# Designing a minibinder against a nucleoside triphosphate pyrophosphatase

This site posed a mixed chemical problem: a strand offering backbone hydrogen bonds, hydrophobic helices and loops to cover, and charged groups that are costly to bury without partners. The target was a nucleoside triphosphate pyrophosphatase from Alphaproteobacteria, and the binder had 65 residues. All structures and binding effects here were model predictions, and experiments might show otherwise.

Target: MSRHPRLRPSPEVRESTRDPQRQRFSRCPFAICPLAPGQLVLGADQVLEYEGWLFDKPVDRASARAQLLALAGRRHRLISAAVAMQDGEHAWQHTDTARPTMLALSPAFVEFYLDAVDQAAFARVGSYQLEGLGIQLFRAIDGDFFTIMGLPLLPLLDFLRERGILAA

Starting binder: EYEIIEVSEEEYSLDEKSHAEAIRWLFELAKAGFMKGYRVRPLRTVLYRDEKGNTRRLRIYVIER

In silico complex, binder last:
């Protein structure tokens, strides 16, 4: 459990019903990264929220089962945030939300699904990998594809174009 | 307030999990020459606990020339 800390992020990004103070990014965690002119440090964070609760990455199969059963038949939020720092200073940030609606899942089907996927596939927050076999778990998906996959990529590309990094 | 749980150095990682995430598209744009000589390098992952006890994961990358 205990680890040596090397980076101190201040996670300010949260869904709209959360304390606004938790939505601010800290510049401190990136101080050790920008060692040369022109380097950008990009931090990315995704959370799954359901009824005000944030779900952790499951630590084992039992936890993955519990998460899937808790989300079965429900709509949850995937909140993806990115921050860019340059020379220790905040340069850009963006937060986006996707709202998948999961099918009603029987306990028996959950066991079958977990048997069919490897541990890496269900060791994701929400215990599913949408781009893999997890696609079958959903009734509907409302939101940007890349946001579901952990990054508000399209706004990031706009920022990189603005900075002259991505070709126009 | 937060508590650092684990810091993982991913300096050169392009493992299957990284390729399955949206950042993979940025790697591919850089490899294909669309980022004006910049590249994207995984730097580290920070696992931390926020003030409400939630476990959070911050993935960090460097965009450099």
């Amino acid at each position: 459990m205990s680890r040596h800390p090397r980076l101190r992020p201040s996670p300010e990004v949260r869904e709209s019903t959360r304390d606004p103070q938790r939505q601010r990014f800290s510049r401190c965690p990136f101080a050790i990264c920008p060692l040369a002119p022109g380097q950008l440090v990009l931090g990315a964070d995704q959370v799954l929220e359901y009824e005000g609760w944030l779900f952790d990455k499951p630590v084992d199969r039992a936890s993955a089962r519990a998460q899937l059963l808790a989300l079965a038949g429900r709509r949850h939020r995937l909140i993806s945030a990115a921050v860019a720092m340059q020379d220790g200073e905040h340069a850009w940030q963006h937060t986006d939300t996707a709202r998948p609606t999961m099918l009603a899942l029987s306990p028996a089907f959950v066991e079958f699904y977990l048997d069919a996927v490897d541990q890496a596939a269900f060791a994701r927050v929400g215990s599913y990998q949408l781009e893999g076999l997890g696609i079958q778990l959903f009734r509907a998906i409302d939101g940007d594809f890349f946001t579901i996959m952990g990054l508000p990529l399209l706004p990031l590309l706009d920022f990189l174009r603005e900075r002259g990094i991505l070709a126009a | 307030e937060y508590e650092i749980i684990e810091v993982s150095e991913e300096e050169y990682s392009l493992d299957e999990k990284s390729h399955a995430e949206a950042i993979r598209w940025l790697f591919e744009l850089a490899k294909a020459g669309f980022m004006k000589g910049y590249r994207v390098r995984p730097l580290r992952t920070v696992l931390y606990r926020d003030e409400k006890g939630n476990t959070r994961r911050l993935r960090i990358y460097v965009i450099e020339r």

The binder's second strand paired with target L40, L42 and A44, while its helix lay against target F146, M149 and L151. Each trial edited the template, meaning the best design so far.

## Trial 1: F to L at position 34, L to E at 58, R to F at 59

Binder loop residue F34 made a backbone hydrogen bond to target A167. On the second strand, L58 touched target F30, G43 and A44, and R59 paired with target A44.

The model predicted improved binding, and all three edits entered the template. In a shifted pose, E58 hydrogen-bonded to the backbone of target F30 and A31, F59 kept the pairing, and L34 grazed target I165 and L166. Binder I4, V46 and Y48 gathered around target F30. The carboxylate may have satisfied loop amides as leucine could not, though no edit was isolated.

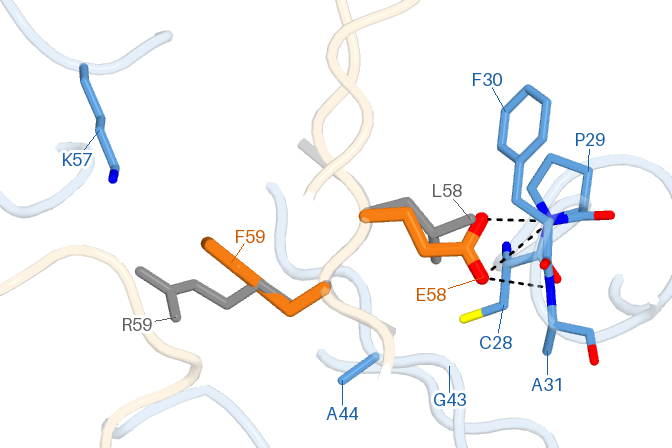
L to E at position 58 and R to F at 59 near target F30, A31 and A44, with old side chains gray, new ones orange and target residues blue. Throughout, dashed lines are the polar contacts of just the one model drawn; the discussion ignores those that don't recur across predictions.

## Trial 2: S to R at position 18, R to Y at 57, Y to F at 61

Binder S18, in the helix, had no steady contact. Strand residue R57 formed a salt bridge with target D56 near target K57, and Y61 paired with and rested against target L42.

Here the edits sharply lowered predicted binding. F61 kept its contacts, but Y57 lost the salt bridge and R18 approached target K57. Trading a favorable charge pair for a repulsive one was a plausible cause.

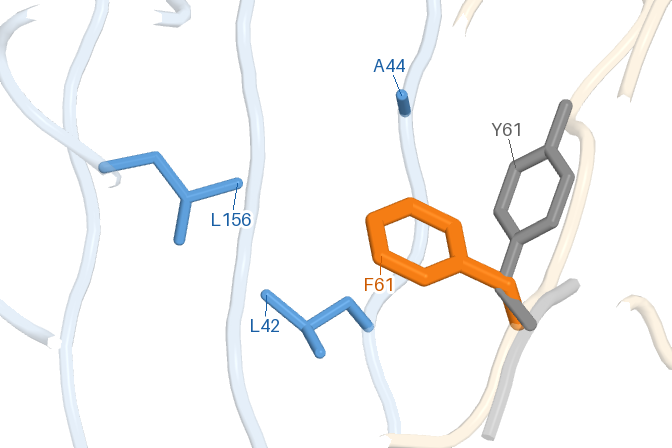
Y to F at position 61, with target L42, A44 and L156.

## Trial 3: T to I at position 55, Y to F at 61

On the binder's second strand, T55 grazed target D56 and Y61 lay against target L42.

The variant was predicted to be a worse binder than the template. Both new residues kept those contacts, so the local changes explained little. The pose shifted, however, and binder I4 and V46 left target F30.

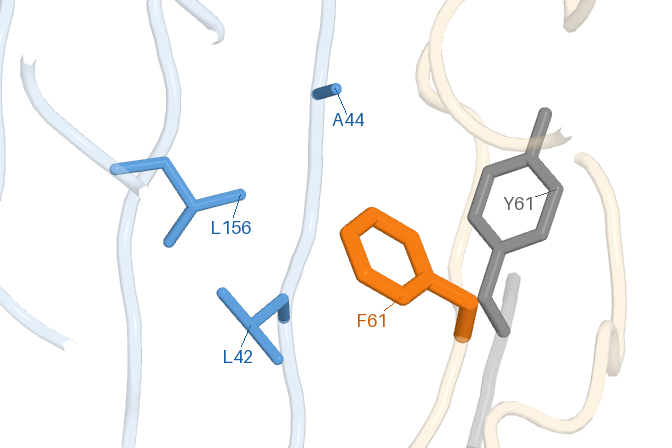
Y to F at position 61, beside target L42, A44 and L156.

## Trial 4: S to R at position 18, K to R at 52, E to L at 58

Binder S18 lacked a steady partner, loop residue K52 brushed target E12, and E58 hydrogen-bonded to target F30 and A31.

The bottom line was poorer predicted binding. R52 reached target G52 and W53, but R18 again met a positive charge, now target R124, and L58 gave up the loop hydrogen bonds. This fitted a preference for glutamate at 58 without proving it.

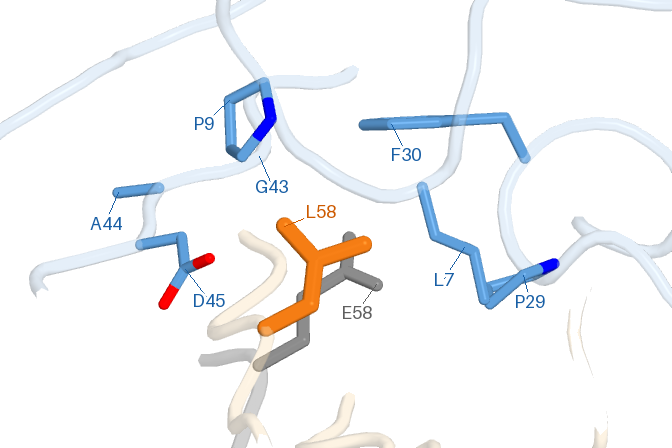
E to L at position 58, with target P29, F30, G43 and A44.

## Trial 5: A to E at position 22, N to S at 54

Binder A22 nestled against target F146, M149 and L151, with a backbone hydrogen bond to M149. Strand residue N54 hydrogen-bonded to target S10 and touched target L54.

These edits yielded a binder expected to grip less firmly than the template. E22 only skimmed target M149, G150 and L151, and S54 merely brushed target R14. A longer, charged side chain probably suited the snug hydrophobic patch poorly.

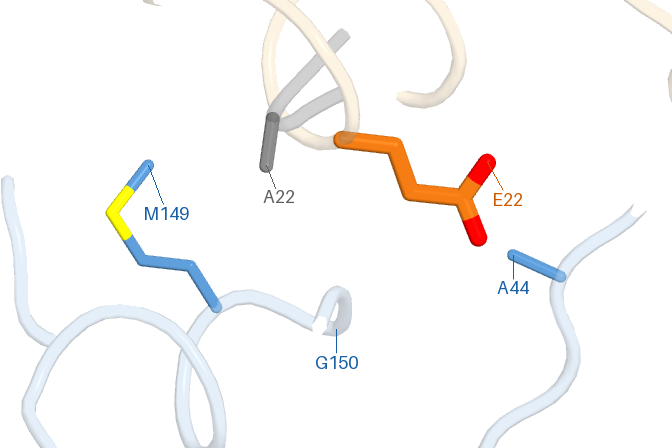
A to E at position 22 near target M149 and G150, with the old binder laid onto the new pose.

## Trial 6: L to W at position 29, E to D at 64

Binder helix residue L29 lightly touched target L157 and L166, and E64, at the strand's end, hydrogen-bonded to target Q39.

The computed consequence was weakened binding. W29 settled against target L157 and D64 kept the bond to target Q39. Neither looked harmful, but binder E58 lost its hydrogen bond to target F30, so the cost may have been indirect.

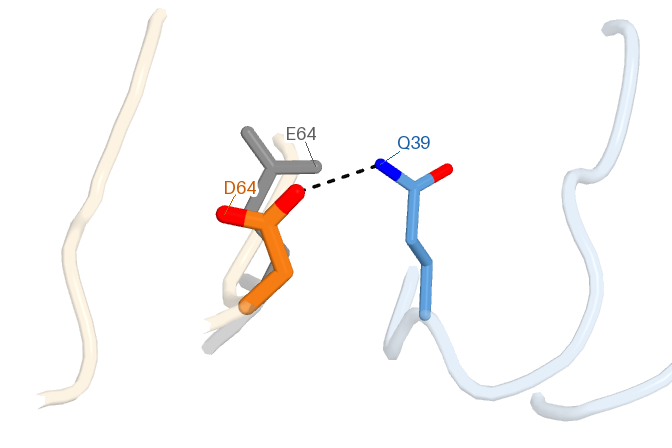
E to D at position 64, with target Q39.

## Trial 7: I to W at position 4, L to D at 34

Both positions were in binder loops: I4 leaned on target F30, and L34 grazed target I165 and L166.

The model predicted severely impaired binding. D34 made a backbone hydrogen bond to target A167, but W4 found no steady partner, and binder V46 and Y48 also left target F30. Dispersal of that hydrophobic cluster was a likely contributor.

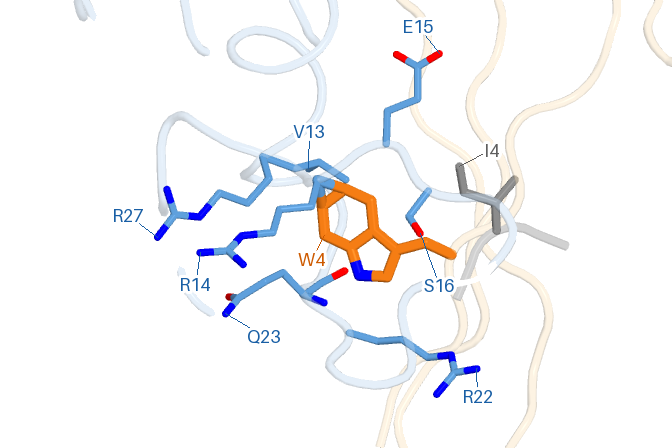
I to W at position 4, with target R14, R22, Q23 and R27.

## Trial 8: A to M at position 22, N to W at 54

Binder A22 sat against target F146, M149 and L151, while N54 contacted target S10 and L54.

Here predicted binding fell steeply. M22 touched only target G150, and W54 lay against target R14 and L54 without the hydrogen bond to target S10. Since methionine, like glutamate, lost alanine's contacts, size at 22 may have mattered even without charge.

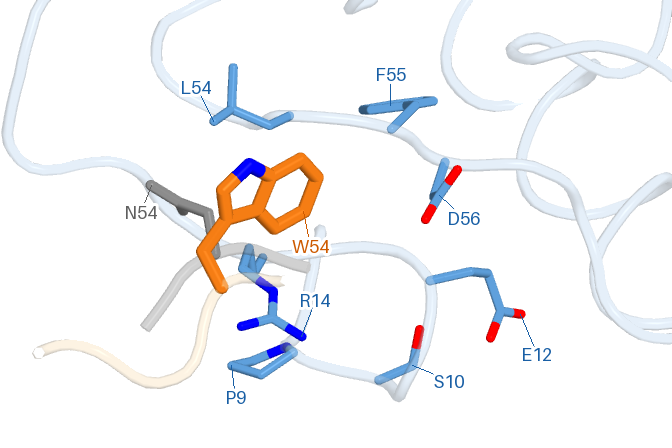
N to W at position 54, with target S10, R14 and L54.

## Trial 9: R to K at position 56, Y to N at 61

Binder strand residue R56 formed a salt bridge with target D45 and touched target V47, near target R27. Binder Y61 covered target L42.

This variant was modelled as a far worse binder than the template. K56 kept the salt bridge but left target V47 and neared target R14, while N61 retained only the backbone pairing. Charge and pairing apparently did not suffice without the nonpolar contacts.

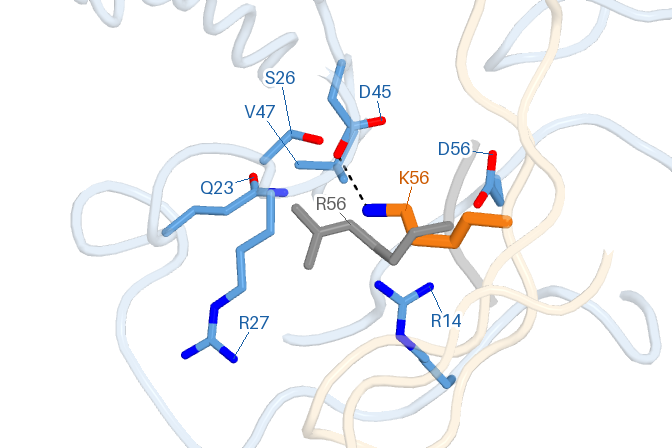
R to K at position 56, with target R14, D45 and V47.

## Trial 10: R to N at position 41, R to H at 56

Binder R41, on the first strand, brushed target Q39, and R56 engaged target D45 and V47.

The prediction came down to much poorer binding. N41 had no steady contact, and H56 offered only a hydrogen bond to target D45. Binder E58 also lost hold of target F30. Shorter and mostly neutral, histidine probably could not stand in for arginine.

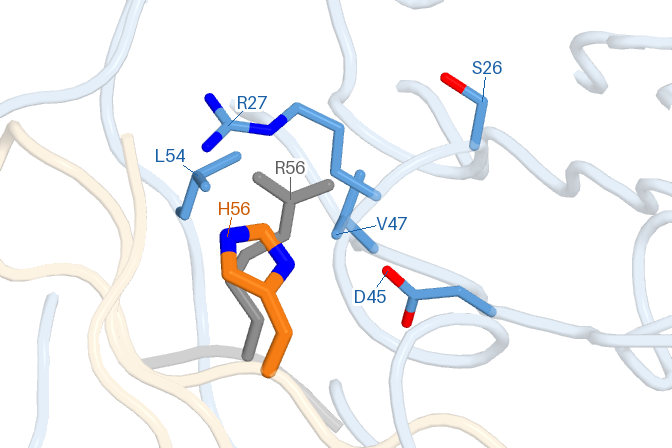
R to H at position 56, with target R27, D45 and V47.

## Trial 11: A to Q at position 22, L to N at 26, Y to E at 61

All three binder residues faced hydrophobic surface: A22 at target F146, M149 and L151, L26 at target L160, and Y61 at target L42.

The resulting binder was predicted to grip far less firmly. The model could not place it reliably, so no new contacts could be read. Polar groups facing greasy surfaces, costly to strip of water, were the likely trouble.

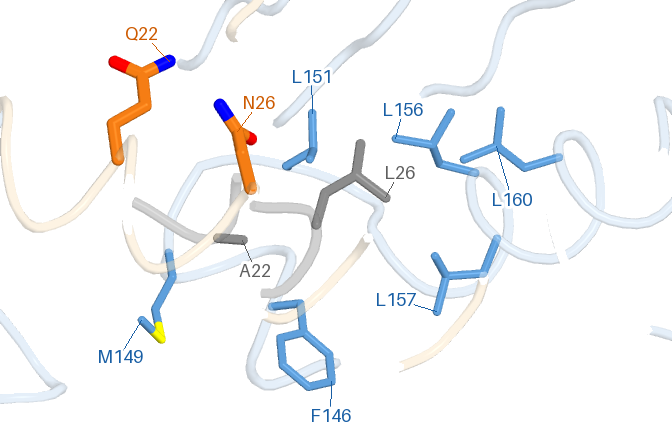
A to Q at position 22 and L to N at 26 near target M149, L151 and L160, with the variant laid onto the template's pose.

## Trial 12: A to H at position 20, N to Q at 54

Binder helix residue A20 skimmed target A44, M149 and G150, and N54 contacted target S10 and L54.

The predicted consequence was weaker binding. H20 grazed target R124 and M149. Q54 still touched target L54 but, like serine and tryptophan, lost the bond to target S10, suggesting that asparagine had a useful reach.

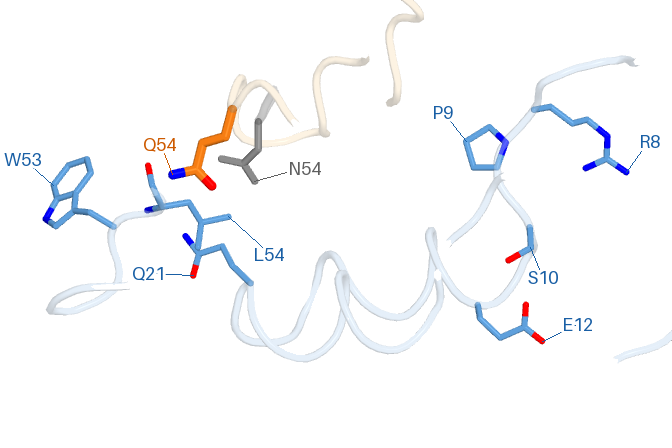
N to Q at position 54, with target S10 and L54.

## Trial 13: E to K at position 21, I to Y at 63

Binder helix residue E21 touched target R124 and M149, bonded to the latter's backbone and sat near target E131. Strand residue I63 paired with and rested on target L40.

The model returned greatly impaired binding and no dependable placement. Lysine might have been repelled by target R124, or tyrosine might have crowded the strand, but these remained guesses.

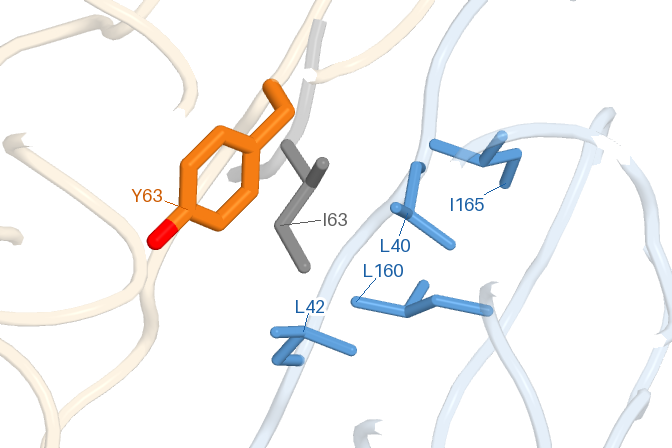
I to Y at position 63, with target L40, L42, L160 and I165.

## Trial 14: E to H at position 21, R to E at 56

Binder E21 lay against target R124 and M149, and R56 against target D45 and V47.

Here the edits lowered predicted binding. H21 kept the backbone bond to target M149 and hydrogen-bonded to target R124. E56 faced a like charge in target D45 but formed salt bridges with target R14 and R24, perhaps softening the loss. Like lysine and histidine, it missed target V47.

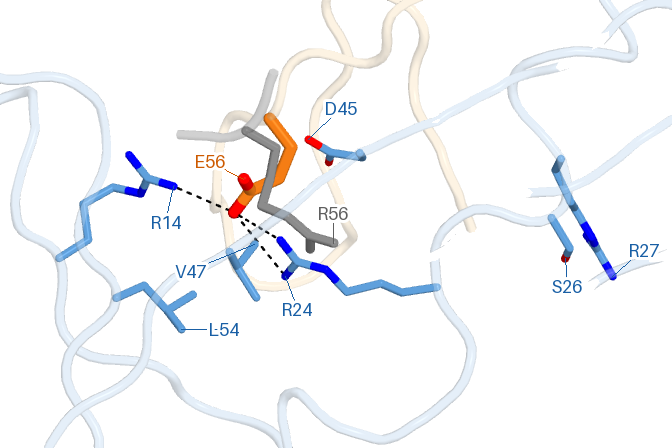
R to E at position 56, with target R14, R24, D45 and V47.

## Trial 15: T to G at position 55, E to N at 64

Binder T55 grazed target D56, and E64 hydrogen-bonded to target Q39.

The variant was predicted to be a much worse binder than the template. G55 still grazed target D56, and N64 touched target Q39 without the hydrogen bond. Glycine may have loosened the strand; the pose shifted, taking binder I4 and V46 off target F30.

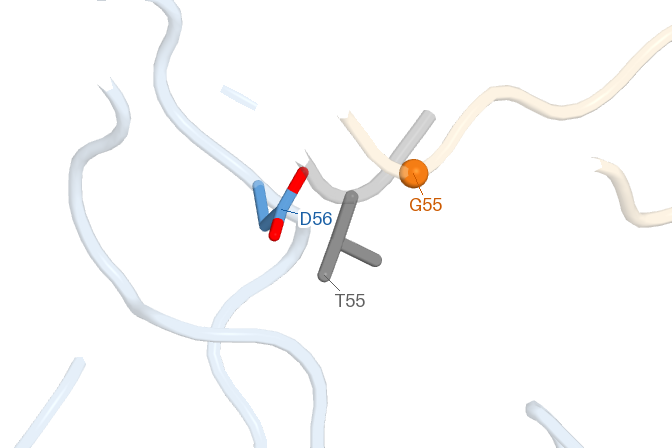
T to G at position 55, with target D56.

## Trial 16: Y to R at position 12, E to S at 64

Binder helix residue Y12 had no steady contact, and E64 hydrogen-bonded to target Q39.

The bottom line was improved predicted binding, and both edits were kept. R12 found no steady partner and S64 simply rested against target Q39, so that hydrogen bond was evidently dispensable. The gain may have come from a shifted pose, in which binder D15 formed a salt bridge with target K57 and binder S18 hydrogen-bonded to the backbone of target A123.

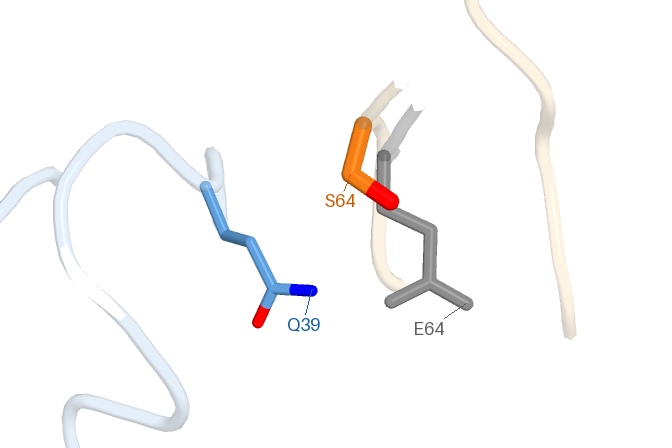
E to S at position 64, with target Q39.

## The resulting design

The best design overall came from trial 16. It carried R12, L34, E58, F59 and S64, had a confidently modelled interface and was predicted to bind better than the start.

Final binder: EYEIIEVSEEERSLDEKSHAEAIRWLFELAKAGLMKGYRVRPLRTVLYRDEKGNTRREFIYVISR

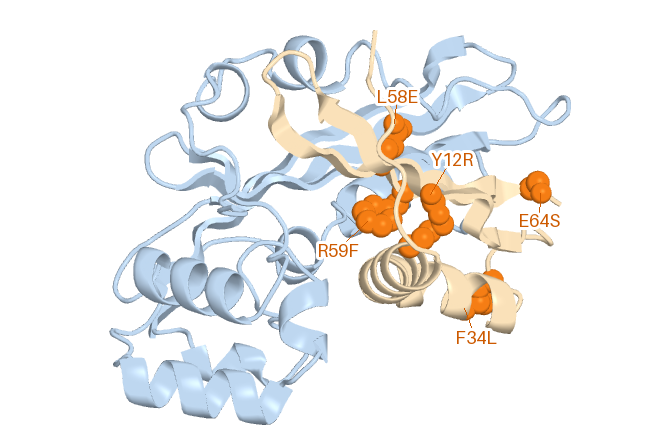
The final complex, with the target pale blue, the binder pale orange and side chains that differ from the start as orange spheres.

## What this target wants from a binder

Because edits always came in groups, these preferences were inferences. The predictions favored a binder strand pairing through positions 59, 61 and 63 with target A44, L42 and L40, with tyrosine at 61 and isoleucine at 63. They favored arginine at 56 for target D45 and V47, arginine at 57 for target D56, and asparagine at 54 against target L54. Target F30 was best served by glutamate at 58 bonding to its backbone, with binder I4, V46, Y48 and I60 around it.

On the binder helix, the predictions favored a small alanine at 22, hydrophobic side chains at 23, 25 and 26, and polar D15 and S18 alongside. Serine sufficed at 64. They disfavored larger residues at 22, arginine at 18 near the target's positive charges, glycine within the strand, and polar replacements facing target L42 or L160.